Designing a minibinder for a phosphohydrolase-associated domain

The target is a phosphohydrolase-associated domain-containing protein from Pseudomonadota.

Target sequence: MVLAAAEPGGVAQRFLDGGQPSLEAQLTNLADAIAYNAHDIDDGVRSGLLTLEQLDELPLVRQHRDAALAEYPALAGQPGRRLLFETIRRMLSAQVHDVIDATGAALAQAAPVDADAVRRLPRLVGFSPAMHADSTALKRWLFRALYRHPQVNATTDVAKRVVRELFAAYVAAPQEMPADFAQRPDRHRAVADYVAGMTDRFASREHRRLTGHDAFADLARTLPSADQATLEF

Starting minibinder: MSERFERFFSDAPDSGNAELRELRRLLLRLFQTAYEELEKLAPGDPEEEEEVEEWMKEMEEKFEEFMEAVEELAEKAKES

Co-folded model of the target and the binder:
Amino acid sequence: MVLAAAEPGGVAQRFLDGGQPSLEAQLTNLADAIAYNAHDIDDGVRSGLLTLEQLDELPLVRQHRDAALAEYPALAGQPGRRLLFETIRRMLSAQVHDVIDATGAALAQAAPVDADAVRRLPRLVGFSPAMHADSTALKRWLFRALYRHPQVNATTDVAKRVVRELFAAYVAAPQEMPADFAQRPDRHRAVADYVAGMTDRFASREHRRLTGHDAFADLARTLPSADQATLEF
Amino acid sequence: MSERFERFFSDAPDSGNAELRELRRLLLRLFQTAYEELEKLAPGDPEEEEEVEEWMKEMEEKFEEFMEAVEELAEKAKES
Repeated sequence: MVLAAAEPGGVAQRFLDGGQPSLEAQLTNLADAIAYNAHDIDDGVRSGLLTLEQLDELPLVRQHRDAALAEYPALAGQPGRRLLFETIRRMLSAQVHDVIDATGAALAQAAPVDADAVRRLPRLVGFSPAMHADSTALKRWLFRALYRHPQVNATTDVAKRVVRELFAAYVAAPQEMPADFAQRPDRHRAVADYVAGMTDRFASREHRRLTGHDAFADLARTLPSADQATLEF
Repeated sequence: MSERFERFFSDAPDSGNAELRELRRLLLRLFQTAYEELEKLAPGDPEEEEEVEEWMKEMEEKFEEFMEAVEELAEKAKES
């Protein structure tokens, strides 16, 4: 039996680690944990797949959302991008501060500090145990909410359809693109380059303009309301 | 890469110790990663951009204080 194609972070990665990870691999994992959690919250909230209130069970998000509202109470009645920004900014700050503090604490535990302890210090860079647990819990929660949720799977299929339909529409009517794309001699390449450069929001707007359908509104009609039925945790 | 990040984190080495230079490089990469995510969230809103600037200043101060303390410990370790 042939295993499926190698998965990121799967069995193949463990073989590459061979006993002790490289410093680059260790830091890449840490940086990825910080970036992916922030990116996934941002994408999930902006796309309407989740709300910040759904994340209240996760200490890392809840405490920073609450702190943002304590500093800026007016944001409580205005769900939107500003509260999201303030929450993620505080979360990113807390994670970076934690790494610095935890690295310092790890060095202090190697007391008395000697040349060997200093030589090992880059290997000690990481989250405190508490922050590691909170970051991991957030990562697992986001994975379930964004990648195993029926609405997320249907949204991925809709996005693929939008891209295919945009491609077909522009190939059939190149004048619907700006002149610097519409006049290129290789039509299929020009359309591919134009669509590839689109934001999701622009792609959705163009799709509706060119086809007369809002594919994400159709998705919302066929699934239970995300804010009432899907998000009872 | 953002010019704002480069303004706050000079890349001039401040230590001859190879392990401390590596630690500095790793932490700067971590800060850069967090900064890039924050910058994606704050596209063009002047108040959010000001908060990013204040974040960078605070991180630079904490980073330099930490590296200065570690440099002192490394110097004491050589003298013992």

All structures and binding effects described here are computed, and none has been measured.

1. Which direction does predicted binding move with K40->R + L41->Q? Upward, and this variant becomes the current lead. The binder's K40 has no lasting partner, whereas R40 hydrogen-bonds to target H39 and forms salt bridges with D42 and D43, an acidic patch that suits arginine's broad, positive tip. Binder Q41 gives up leucine's contact with target F85 but hydrogen-bonds to the backbone of A38. Binder E37 also engages target H39. The gain plausibly comes from this polar network as a whole.

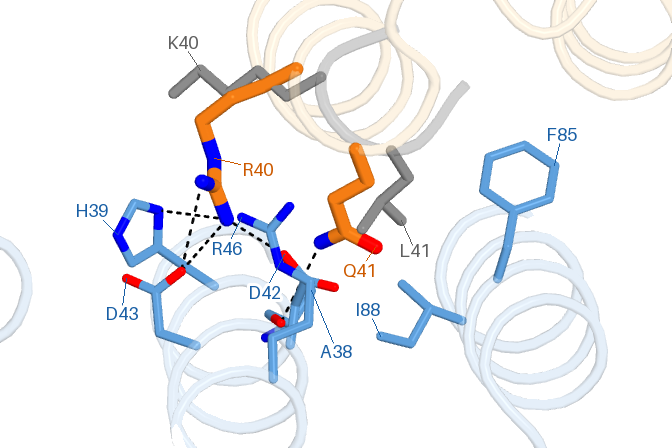
K40->R and L41->Q near target A38, H39, D42 and D43, with old side chains in gray, new ones in orange and target residues in blue. Throughout, dashed lines are the polar contacts of just the one model drawn; the text goes by what most predictions agree on, which may be fewer bonds.

2. Is R25->I + E37->A predicted to bind better than, worse than or the same as the current lead? Far worse, so the lead stands. Isoleucine cannot keep binder R25's salt bridge to target E24. Alanine at 37 rests against target A35 and L92 but forfeits the hydrogen bonding to H39. Either loss could explain the drop.

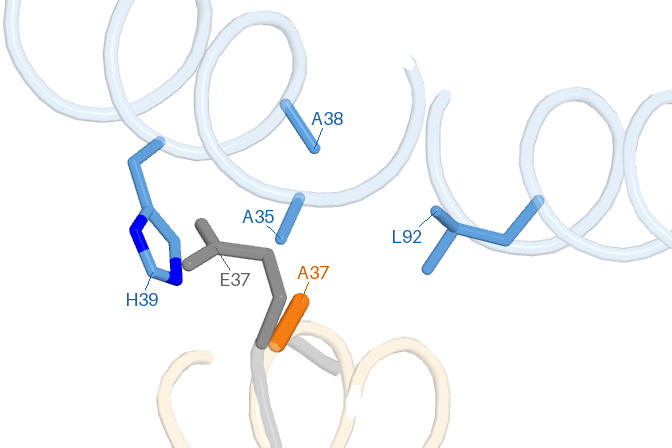
E37->A beside target A35, A38, H39 and L92.

3. Is predicted binding preserved with Q41->P + A77->E? No, it is greatly reduced, and no reliable bound arrangement emerges. In the lead, binder Q41 bonds to the backbone of target A38, and binder A77 lies against target V113 and D114. Proline may distort the binder's second helix, while glutamate may be repelled by target D114.

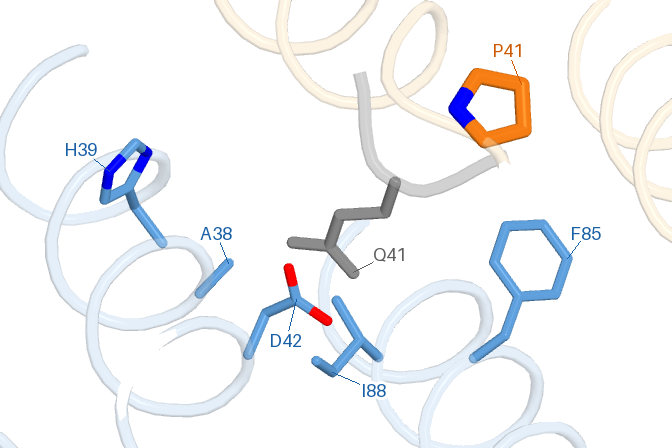
Q41->P overlaid on the lead's pose, near target A38, D42, F85 and I88.

4. Compared with the current lead, does E19->D + E47->A + F66->L improve predicted binding? No, it declines. Binder D19 only grazes target R119 and P122, and binder A47 loses the salt bridge to target R82. On the binder's third helix, F66 spans target I100, T103 and G104, while leucine reaches only I100. Every side chain shrinks, so the cost may be shared.

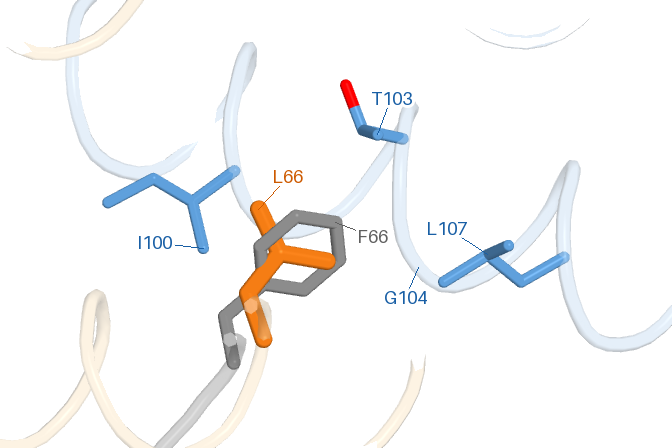
F66->L beside target I100, T103, G104 and L107.

5. How is predicted binding affected by R29->P + E37->F + K62->M? Very negatively, and the binder cannot be placed with confidence. The substitutions remove the side chains that form salt bridges with target E24 and D101 and hydrogen-bond to target H39. Proline also lands in the middle of the second helix, so a damaged fold may add to the loss of polar partners.

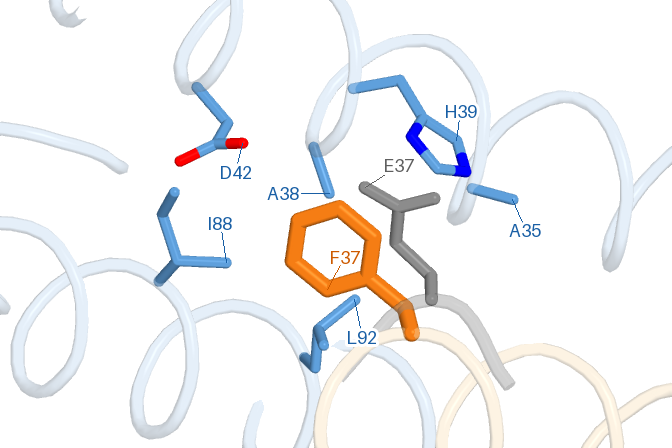
E37->F among target A35, A38, H39, D42 and L92.

6. Which way does computed binding go with P43->A + K62->Y + K76->R? Upward, giving a new lead. Like lysine, binder Y62 lies against target H97 and I100, but it offers a flat ring and replaces the salt bridge to D101 with a hydrogen bond. Binder W55 gains a hydrogen bond to target S93. Positions 43 and 76 make no steady contact before or after, so tyrosine is the likeliest contributor, though indirect effects remain possible.

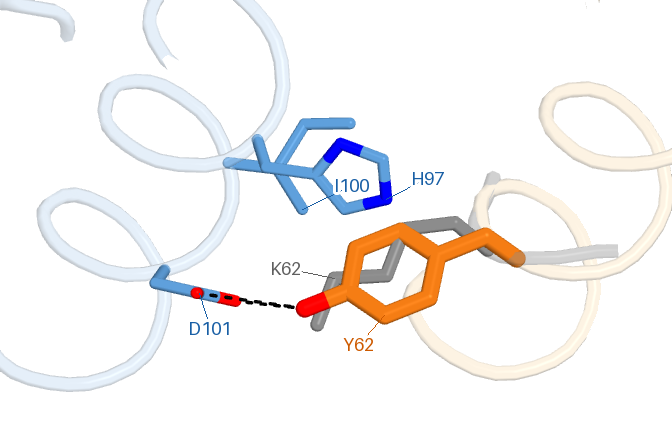
K62->Y beside target H97, I100 and D101.

7. Is L23->V + T33->I + A34->G expected to bind better, worse or the same? About the same, and the lead stays. Binder V23 keeps target L121 and adds P122 and V125, while binder I33 meets target A31 just as threonine does. Glycine at 34 nearly loses touch with target L92. Small gains and losses may cancel.

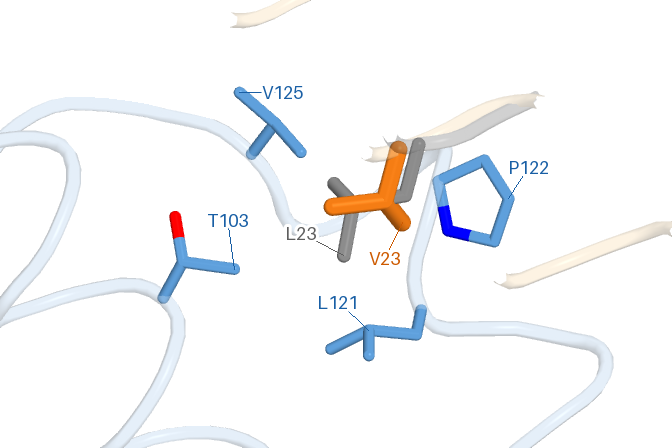
L23->V near target L121, P122 and V125.

8. Does predicted binding hold up with Q41->K + A42->S + V70->T? No, it is reduced. Binder K41 gains a salt bridge to target D42 but loses the hydrogen bonds to A38 and R46. Binder S42 and T70 still meet target F85 and L107, respectively, but now bring hydroxyl groups to those greasy surfaces, which may outweigh the new charge pair.

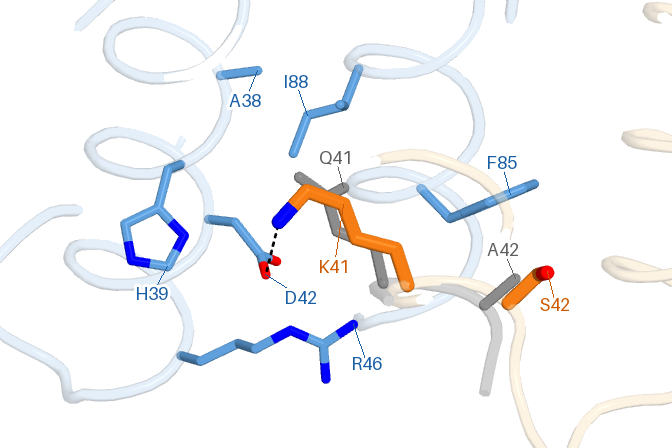
Q41->K and A42->S near target A38, D42, R46 and F85.

9. Does Q41->L + E48->A improve on the current lead? No, predicted binding is on a par, and the lead is kept. Binder L41 retains contact with target D42, F85 and I88 without glutamine's hydrogen bonds. Binder A48 loses the salt bridge to target R82, which pairs with binder D45 instead. Since restoring leucine is tolerated here, R40 may be the more important change in round 1.

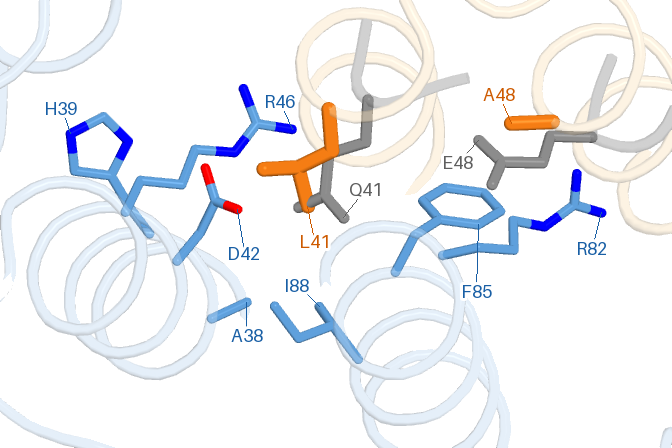
Q41->L and E48->A near target D42, R82, F85 and I88.

10. How does modelled binding respond to L20->Q + A34->V + E47->R? Very negatively, and the binder shifts on the target. Position 34 moves from target L92 to T28, binder E37 loses its hydrogen bond to target H39, and binder R40 loses its salt bridges. Neither Q20 nor R47 of the binder finds a steady partner. Valine's branching near the backbone may fit poorly, or target R82 may repel the new arginine.

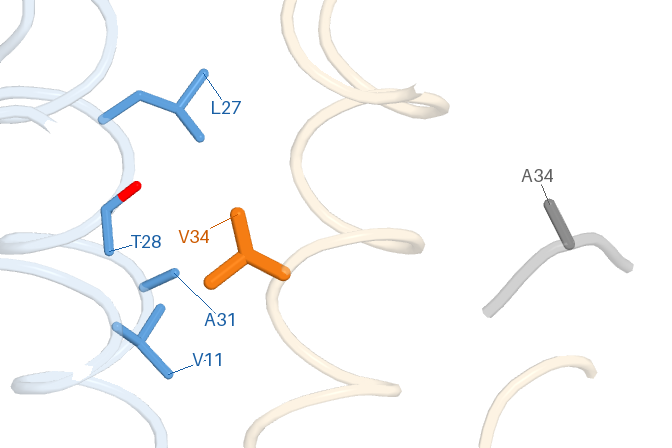
A34->V near target L27, T28 and A31, with the old binder overlaid on the new pose.

11. Where does predicted binding move with E19->R + E22->D? Nowhere much, so the lead is unchanged. Binder R19 trades a salt bridge with target R119 for a hydrogen bond to its backbone, and binder D22 settles against target P122, which glutamate only brushes. This end of the second helix appears to tolerate even a charge reversal.

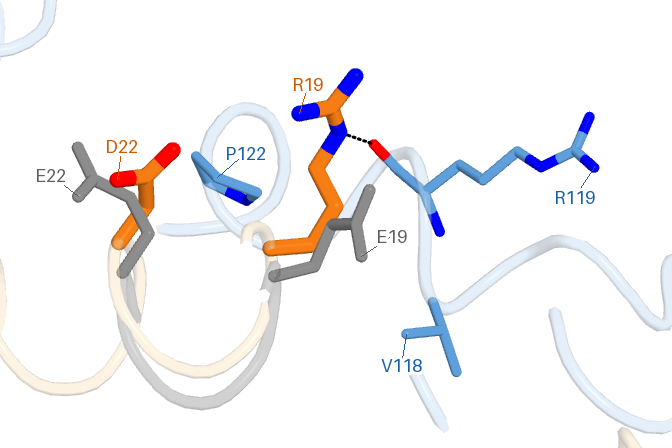
E19->R and E22->D beside target V118, R119 and P122.

12. Is E51->A + W55->F better, worse or the same for predicted binding? About the same, and it is not adopted. Alanine at 51 gives up salt bridges to target R82 and R89, but touches F85 and removes a negative charge near E86, which may compensate. Binder F55 covers target L92 and S93 as tryptophan does, though without the hydrogen bond.

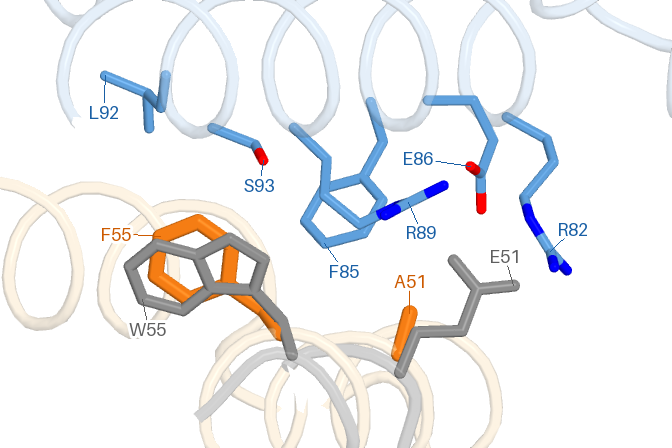
E51->A and W55->F near target R82, F85, E86, R89, L92 and S93.

13. Is computed binding preserved with E19->T + A34->L + E51->G? Yes, essentially, and the lead remains. Binder T19 touches target V118 instead of R119. Leucine at 34 reaches target I34 and A35 in place of L92, while glycine at 51 abandons the salt bridges to target R82 and R89. New hydrophobic contact may offset the lost charge pairs.

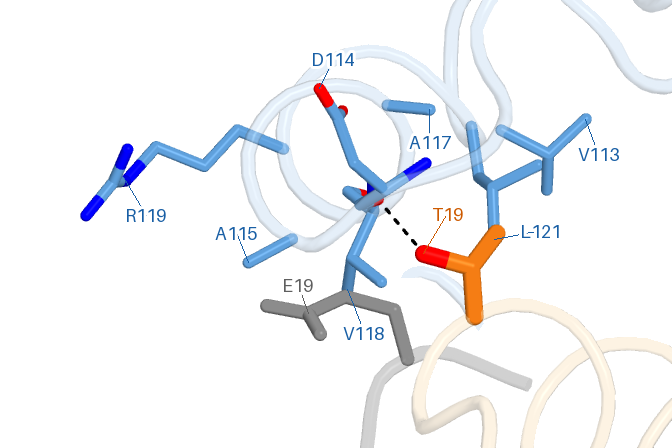
E19->T near target A115, V118, R119 and L121.

14. Against the current lead, does E19->D + A34->E + E48->R improve predicted binding? No, it declines. Binder D19 touches target R119 without the former salt bridge. Binder E34 hydrogen-bonds to the backbone of target A35 but brings a charge against hydrophobic I34 and V96. Binder R48 puts a positive charge beside target R82, where glutamate forms a salt bridge. Both of these charge placements look unfavorable.

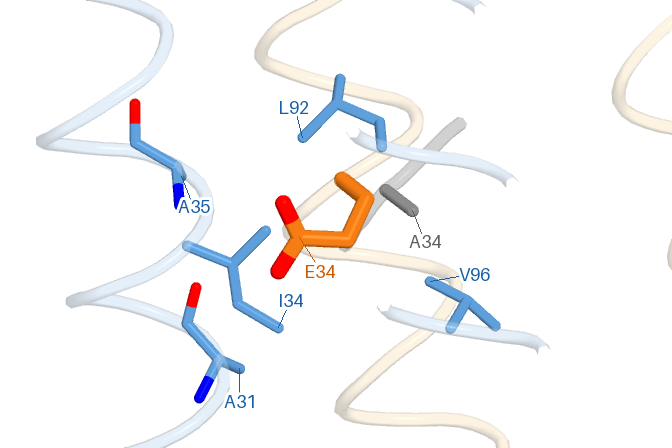
A34->E among target I34, A35, L92 and V96.

15. How is expected binding affected by F31->H + V52->A + F66->Y? Very negatively. Binder H31 loses phenylalanine's hold on target V96 and I100, and binder A52 no longer reaches target F85. Tyrosine at 66 keeps target I100 and G104 but loses T103. Thinning the hydrophobic contact on both helices at once probably explains the large drop.

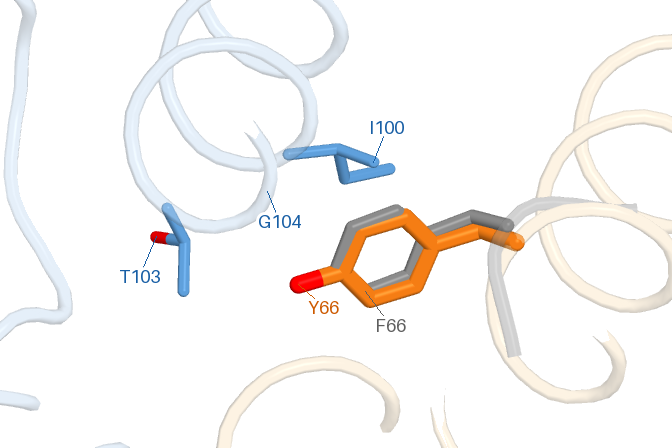
F66->Y beside target I100, T103 and G104.

16. Which direction does predicted binding take with E37->M + Y62->E? Downward. Binder M37 nestles against target A38, H39, D42 and L92, but loses the hydrogen bond to H39. Binder E62 hydrogen-bonds to target H97 while letting go of I100 and D101, and an acid may be unwelcome near that aspartate. Methionine's wider reach does not rescue the pair.

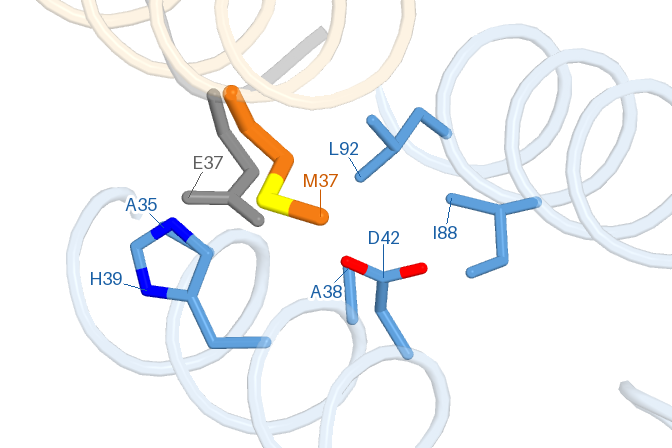
E37->M among target A38, H39, D42 and L92.

17. Does E19->I + L27->V + Q41->M come out better, worse or the same in predicted binding? Worse. Binder I19 exchanges the salt bridge to target R119 for contact with A115 and V118, and binder V27 picks up target I100. Binder M41 stays against target D42, F85 and I88 but loses the bond to A38. Leucine loses it too in round 9 with no net cost, so the contacts do not clearly explain this result.

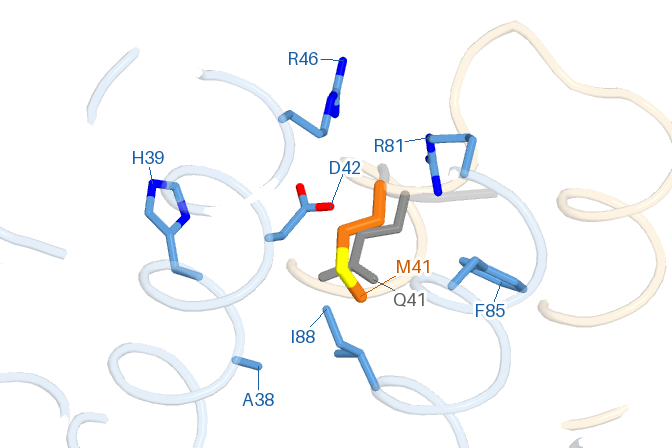
Q41->M near target A38, D42, R81, F85 and I88.

18. Is predicted binding preserved with E22->Q + F31->L + A34->L? Preserved and improved, making this the new lead. Binder Q22 sheds a negative charge, hydrogen-bonds to target E24 and rests more fully on P122. Binder L31 keeps target V96 but releases I100, while binder L34 adds target I34 and A35 to alanine's contact with L92. Leucine plausibly fills this hydrophobic patch better, though it also appears in the tie of round 13 and cannot take sole credit.

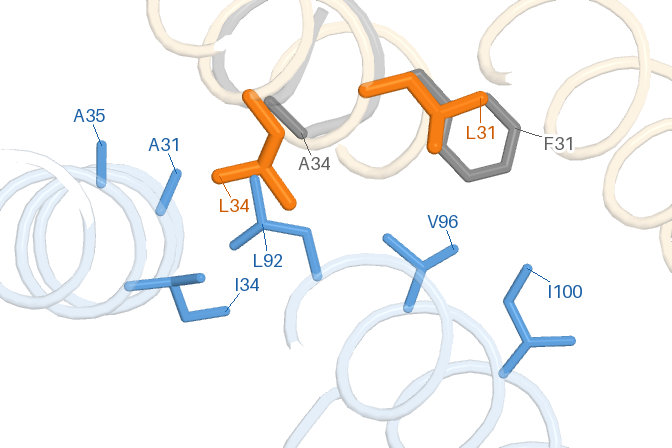
A34->L and F31->L near target I34, A35, L92, V96 and I100.

The best design overall comes from round 18 and is predicted to bind far better than the start, in a confidently modelled complex. It combines rounds 1, 6 and 18: E22->Q + F31->L + A34->L + K40->R + L41->Q + P43->A + K62->Y + K76->R.

Final sequence: MSERFERFFSDAPDSGNAELRQLRRLLLRLLQTLYEELERQAAGDPEEEEEVEEWMKEMEEYFEEFMEAVEELAERAKES

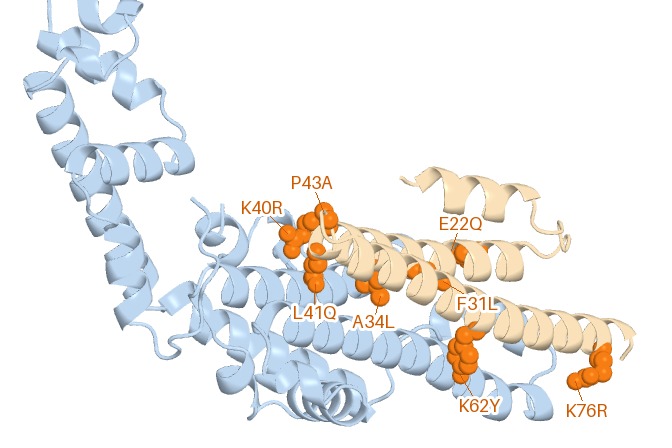
The final complex, with the target in pale blue, the binder in pale orange and side chains that differ from the start as orange spheres.

For this target, the predictions favor a hydrophobic face on the binder's second and third helices, bordered by well-matched polar groups. Binder L31, L34, L38 and V52 cover target I34, A35, F85, L92 and V96. Rings suit binder positions 62 and 66, with tyrosine against target H97, I100 and D101, and phenylalanine across I100, T103 and G104.

On the polar side, they favor binder E37 and R40 facing target H39, D42 and D43, with glutamine or leucine at binder position 41. Every variant that replaces E37 fares worse, although always alongside other substitutions. Near target E24, the favored design has neutral Q22 and positive R25. Binder positions 19 and 51 appear more forgiving.

The predictions discourage proline within the second helix, acids at binder positions 34 and 62, positive charges facing target R82, and stripping hydrophobic contact from positions 31, 52 and 66 together.